Client: The target is an FBD domain-containing protein from Lactuca, possibly just one domain: MLTTEIGMNHTFRVLMGLLSSCPVLQSICFSEGLMYLGENNLIWSSIPICMSNCLKTVSMKNFHGYNSEICLLKHVLKTARVLERMDIRWSETYLRDLKRKTKARKELEKIVRSSPACVIKFS

My starting minibinder is: RALRSLPPSLRRRARRLSRRGRRALEALIERGLLSAEEEDGEVFFAFRLDEDDEAGREDFLEFFRALFSADVNSLEIDFDPDGFRYVRVRIRSR

Co-folded model of the target and the binder:
């Protein structure tokens, strides 16, 4: 149990466990976005070593712009020191929703990136 | 035997598991919490998480850690949108 906060999201616990179990991970893809997992206040008691040392690409397909999706991507930008690229592919449902796209882009672009060379690409 | 439900390539990897990793894997299969398939050289897990089942989560993480940790440099993850805490992981070792 990583935290004493009520309502801790179990999916984030599993995700952190997976990342911690892959110390040389270079690439991760969330192939179907990250559905409503709730707003989270997860306290990251430790940062997985792959985030600091190895993770070069993160991609998310079927991106909806949910707060949970944006929160995860923000955390990756803040912690992945060697990240080179973040690829985000919008769900077909929202291809024409310019407000949602603009909002999500602004939220991610304002994060000071732990890897200054990282490029964020939306498609 | 519980391990016979696994794809052949995963059964071969399972032979390298520690006792602890093997117990975790067998527990997951016996409880119906894990199934695995292989498709085009990639391993695909379907793993169900109940919100209150910390033992199941611990068993999955112990299994995954024991089986894949040094081999994995790429992950593909698909989370279940139905409100069940269901994790679907696709693993590709290069």
């Amino acid at each position: 149990m990583l935290t004493t906060e009520i309502g801790m999201n179990h999916t984030f616990r599993v995700l952190m466990g997976l990342l911690s179990s892959c110390p040389v991970l270079q690439s991760i893809c969330f192939s179907e976005g990250l559905m409503y997992l709730g707003e989270n206040n997860l306290i990251w008691s430790s940062i997985p070593i792959c985030m600091s040392n190895c993770l070069k690409t993160v991609s998310m397909k079927n991106f909806h712009g949910y707060n949970s999706e944006i929160c995860l991507l923000k955390h990756v930008l803040k912690t992945a020191r060697v990240l080179e690229r973040m690829d985000i592919r919008w769900s077909e449902t929202y291809l024409r929703d310019l407000k949602r796209k603009t909002k999500a882009r602004k939220e991610l672009e304002k994060i000071v990136r732990s890897s200054p060379a990282c490029v964020i690409k939306f498609s | 035997r519980a391990l016979r439900s696994l794809p052949p390539s995963l059964r071969r990897r399972a032979r390298r598991l520690s006792r602890r990793g093997r117990r975790a894997l067998e527990a997951l299969i016996e409880r119906g919490l894990l199934s695995a398939e292989e498709e085009d050289g990639e391993v695909f897990f379907a793993f169900r998480l109940d919100e209150d089942d910390e033992a199941g989560r611990e068993d999955f993480l112990e299994f995954f850690r024991a089986l894949f940790s040094a081999d994995v440099n790429s992950l593909e993850i698909d989370f279940d949108p139905d409100g069940f805490r269901y994790v679907r992981v696709r693993i590709r070792s290069r």

Where do they meet?

Consultant: Binder strand 3 pairs with the target strand around S27 to C29, while binder helix 3 lies against the target helix bearing H10, V14 and L18. Every structure and outcome here is computed, with no assay behind it. Each mutant builds on the template, the best design so far.

Client: Do R57N, E76L and I77Y make a better binder?

Consultant: No, a worse one is predicted. Y77 trades packing on target I28 for L15, F30 and L34, but neighbouring binder F79 loses target T11 and L34, suggesting crowding. N57 also forfeits the hydrogen bond to target H10, and L76 leaves target S31.

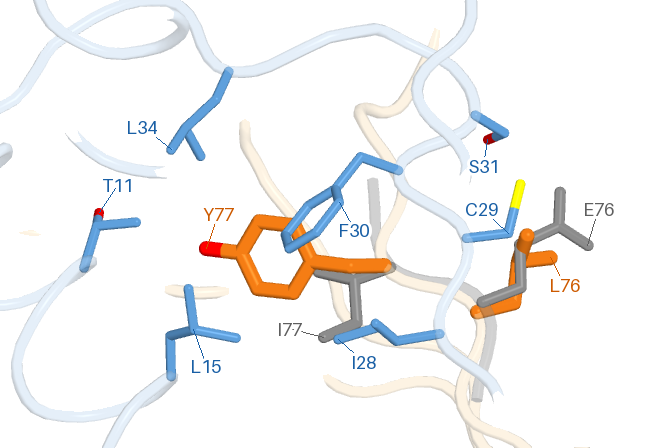
I77Y and E76L near target L15, C29 and F30, with old side chains gray, new ones orange and target residues blue. These views use one predicted model apiece and draw its polar contacts as dashes; the discussion ignores those that don't recur across predictions.

Client: What happens to binding with D52H and V72I?

Consultant: It likely stays put. Binder position 52 has no lasting contact either way, and isoleucine rests on target C22 as valine does.

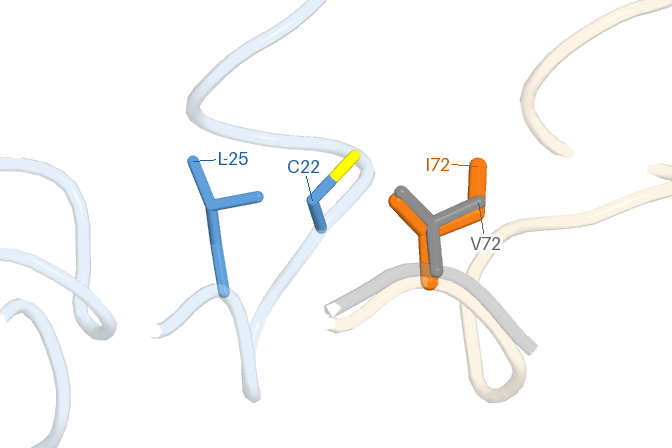
V72I beside target C22 and L25.

Client: If built, would D52T with R65L beat the template?

Consultant: Probably not; it would fall short. T52 stays off the target, and L65 meets target S21 just as arginine does. The contacts don't explain the drop.

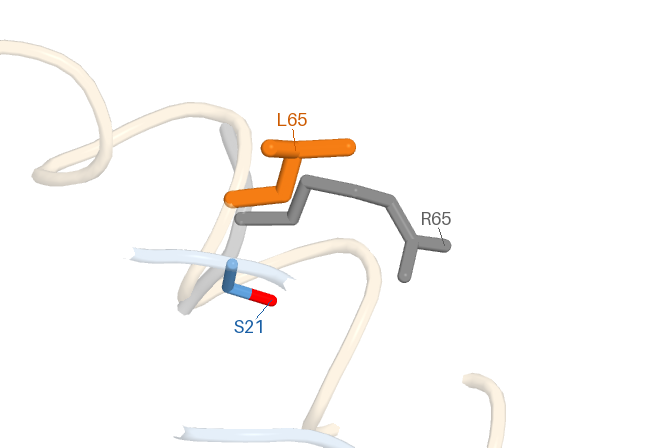
R65L beside target S21.

Client: Do I77W and F79I improve the binder?

Consultant: No, the prediction is about the same. Tryptophan spreads over target T11, V14, L15, L18 and F30, while I79 gives up phenylalanine's packing on target T11, L15 and L34. The larger ring may compensate for the lost one.

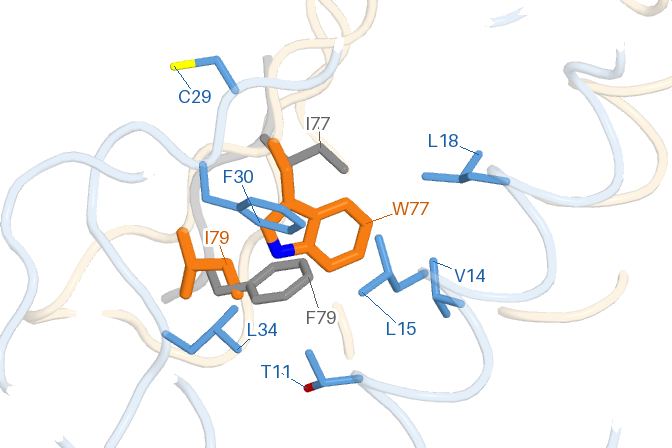
I77W and F79I among target T11, L15, F30 and L34.

Client: What happens with I77L and P81E?

Consultant: Binding likely goes up, so this becomes the template. L77 keeps the backbone hydrogen bonds and the packing on target I28, and adds target L18 and F30. Leucine branches farther from the backbone, which may suit this hydrophobic groove. E81 meets target M35 as proline does, though its contribution can't be separated.

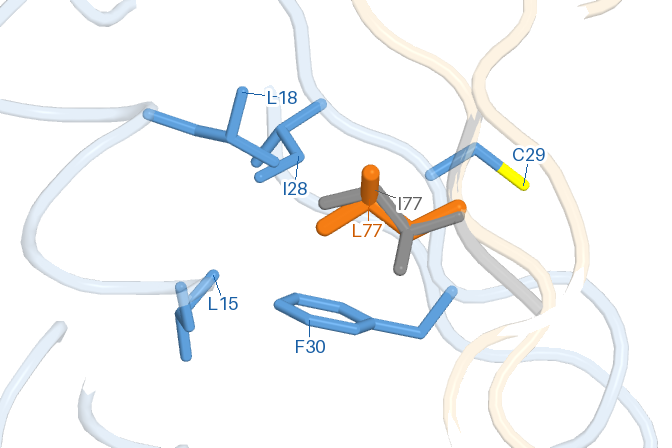
I77L among target L18, I28 and F30.

Client: Would R65F with N73I outdo the template?

Consultant: Probably not; it is expected to trail. F65 still lies on target S21, while I73 keeps the strand pairing and packs on target Q26. Both put hydrophobic groups against polar residues, perhaps an unfavourable exchange.

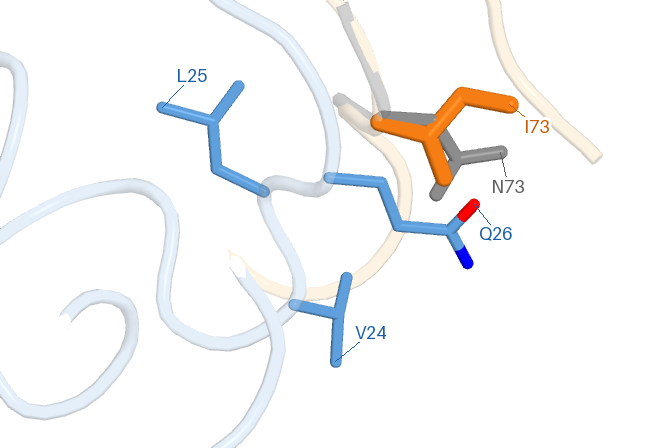
N73I near target V24, L25 and Q26.

Client: Do S69T and D80Y make it bind better?

Consultant: No, worse in the model. Binder position 69 only grazes target S21 to P23, and position 80 only brushes target M35, before and after. The contacts offer no clear cause.

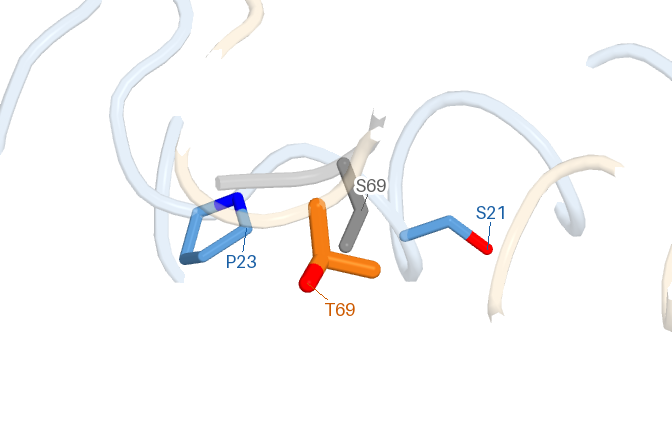
S69T near target S21 and P23.

Client: Where does binding go with E51H and A70I?

Consultant: It likely goes down. Binder E51 packs against target H10, but histidine hardly reaches it, which may be the cost. I70, like alanine, only skims target V24.

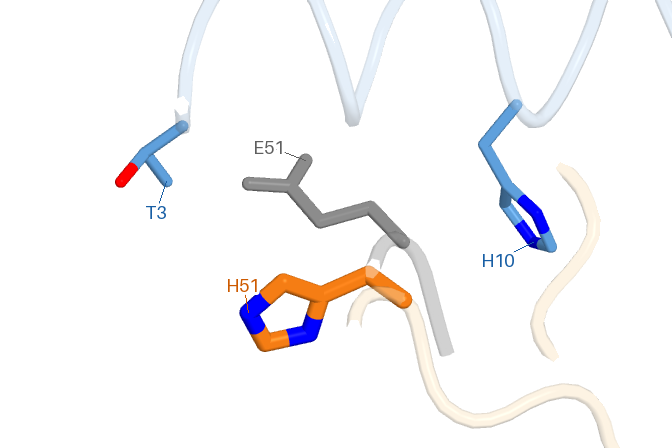
E51H near target T3 and H10.

Client: Would a mutant with F47Y, L75K and R92E beat the template?

Consultant: Probably not; it would fall far short, with no reliably predicted binding arrangement. In the template, binder F47 and R92 lack steady target contacts, while L75 nestles against target L25 and I28. Burying lysine's charge there is the plausible culprit.

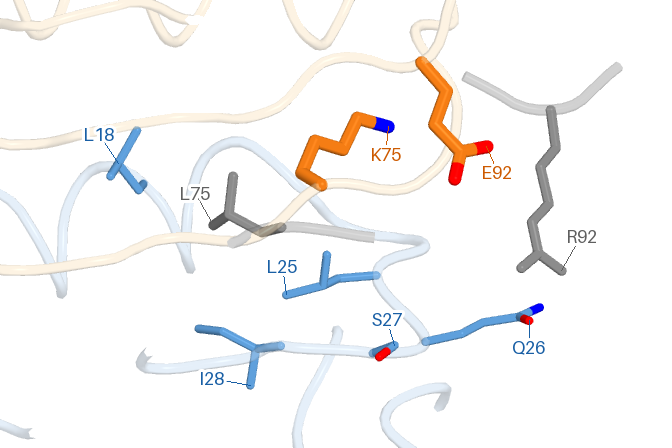
L75K and R92E, overlaid on the template's pose, near target L25, S27 and I28.

Client: Do E54K, L75Y and Y86V give a better binder?

Consultant: No, a far worse one is predicted. K54 loses glutamate's salt bridge to target R13, and V86 loses a faint touch on target S31. Y75 retains target L25 and I28, adds C22 and hydrogen-bonds to target L18's backbone. More contact needn't mean better fit: this pocket may prefer something smaller and wholly nonpolar.

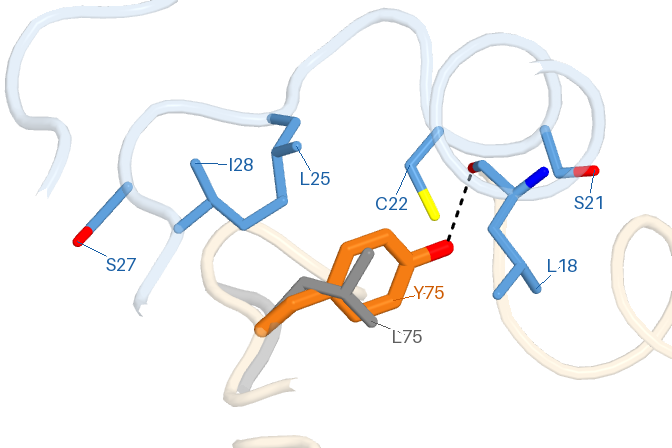
L75Y among target L18, C22, L25 and I28.

Client: What happens to binding with S69R and F79K?

Consultant: It likely drops sharply. Binder F79 covers target T11, L15, F30 and L34; lysine abandons them for target E32, probably leaving that patch unfilled. Binder L77 also loses a backbone hydrogen bond to target S31, and R69 loses serine's slight contacts.

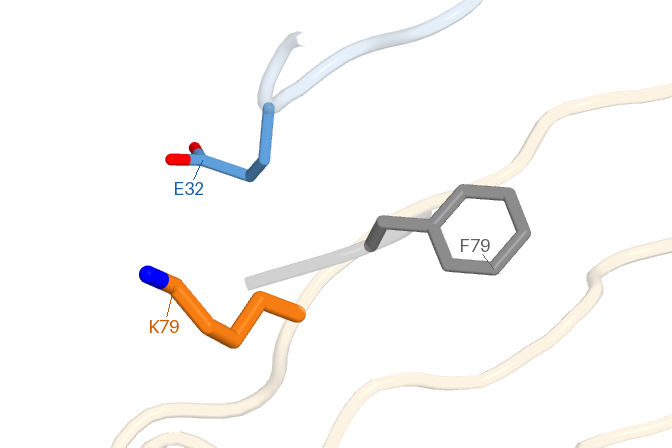
F79K near target E32, with the old binder overlaid on the new pose.

Client: Would S69N with F79Y overtake the template?

Consultant: Probably not; it would lag. Y79 keeps target T11 and L34 but loses L15 and F30, suggesting its hydroxyl fits poorly in this nonpolar space. Binder L77 again loses that bond to target S31, and N69 makes no steady contact.

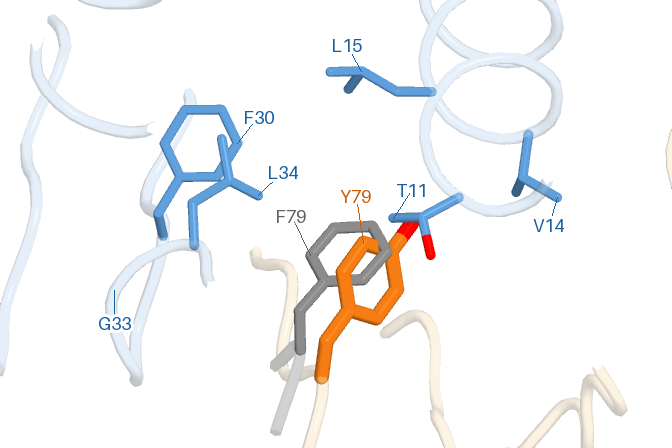
F79Y among target T11, L15, F30 and L34.

Client: Do F60Y, F84A and Y86F improve binding?

Consultant: No, it is predicted to weaken. Y60 loses target L18, A84 loses target V14, and F86 sits clear of the target. Less hydrophobic cover on the target helix is a reasonable explanation.

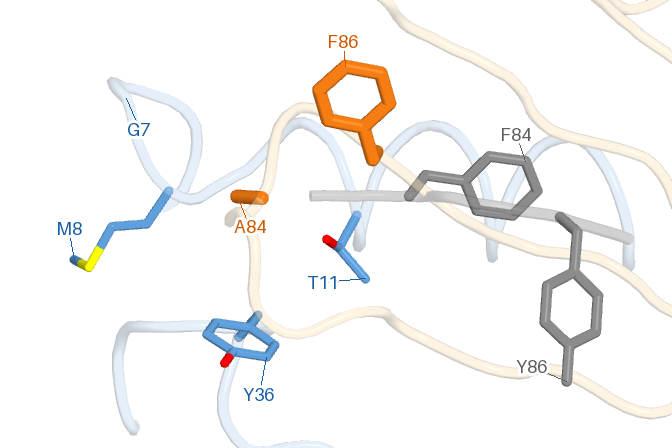
F84A and Y86F near target T11 and Y36, with the old binder overlaid on the new pose.

Client: What happens with D71G, D82H and Y86R?

Consultant: Binding likely rises, and this becomes the template. G71 and R86 have no steady target contacts, and H82 only grazes target T11. Elsewhere, binder F60 gains target V14, binder F68 gains target L18 and C22, and binder R57 leaves the like-charged target R13. The benefit may be indirect, through reseating helix 3, and no single mutation can be credited.

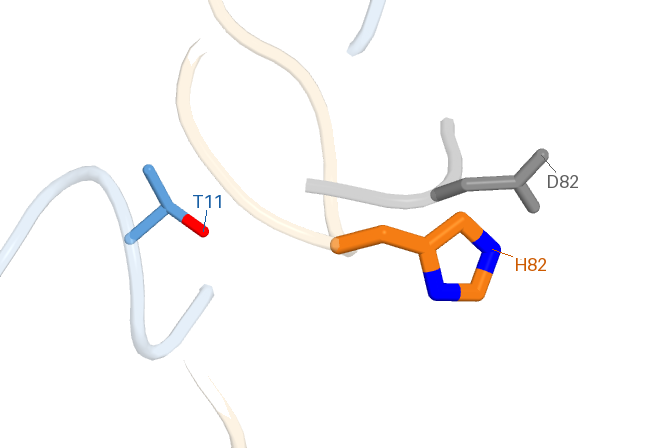
D82H near target T11, with the old binder overlaid on the new pose.

Client: Would E26D, E39R and N73I together beat the template?

Consultant: Probably not; they would come up short. Binder positions 26 and 39 stay off the target, and I73 keeps asparagine's contacts. However, binder F68 loses target L18 and C22, and binder E76 loses its salt bridge to target K61, either of which could matter.

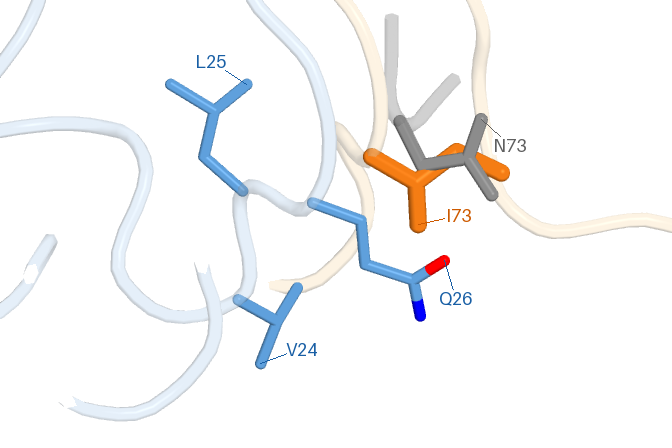
N73I beside target L25 and Q26.

Client: Do L61F and N73I make a better binder?

Consultant: No, a poorer one is expected. I73's contacts are unchanged. F61 extends beyond target L18 to V14 and G17, but binder R57 and F60 lose target V14, and binder F68 loses L18. The ring may displace its neighbours, though N73I could also be responsible.

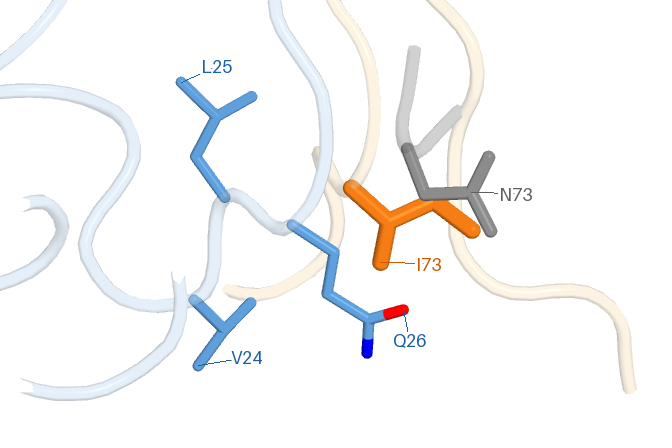
N73I alongside target V24 and Q26.

Client: What happens to binding with F47V and D78A?

Consultant: It likely falls steeply. A78 still meets target E32, and binder position 47 has no steady target contact. Yet binder E76 loses its salt bridge, while binder L77 and F79 lose target L15 and F12 respectively. Shrinking F47 might disturb the binder's own core, but that is conjecture.

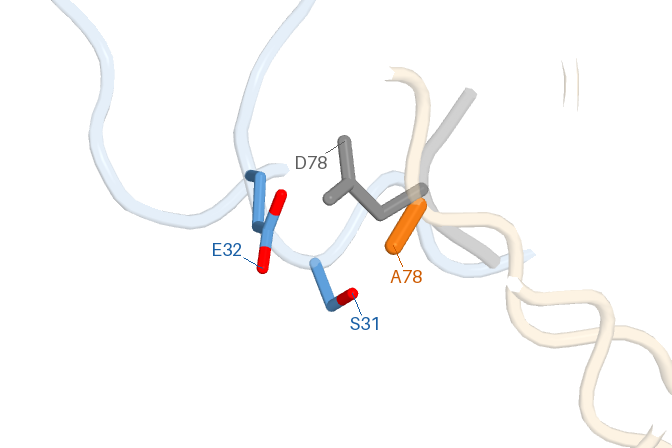
D78A beside target S31 and E32.

Client: Which design comes out best?

Consultant: The one carrying I77L, P81E, D71G, D82H and Y86R, predicted to bind far better than the start, with a confidently modelled interface: RALRSLPPSLRRRARRLSRRGRRALEALIERGLLSAEEEDGEVFFAFRLDEDDEAGREDFLEFFRALFSAGVNSLELDFDEHGFRRVRVRIRSR

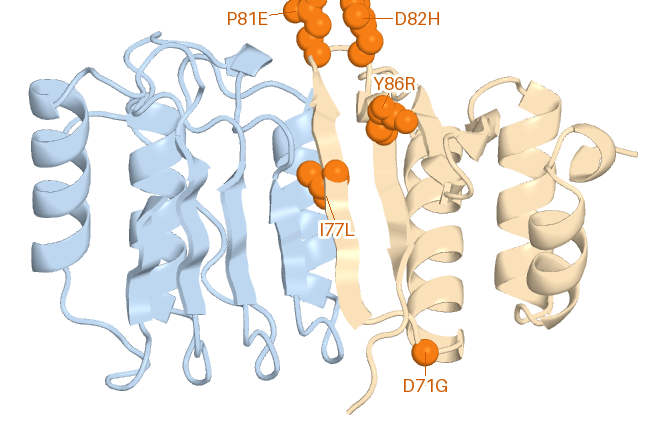
The final complex, target pale blue and binder pale orange, with changed side chains as orange spheres.

Client: So what does this target want?

Consultant: The predictions favor a binder strand paired with target Q26 to S31 through positions 73, 75 and 77, with nonpolar side chains alongside: L75 on target L25, L77 on target L15, I28 and F30, and F79 on target T11, F12, L15, F30 and L34. Binder F60, L61, F64 and F68 cover target L18, and F84 rests on target T11 and L15. At the rim, binder E51 meets target H10 and binder E76 pairs with target K61.

They favor avoiding lysine or tyrosine at binder 75 and 79, hydrophobic replacements at 65 and 73, and shrinking F47 or F84. Every mutant combines mutations, so each preference remains an inference.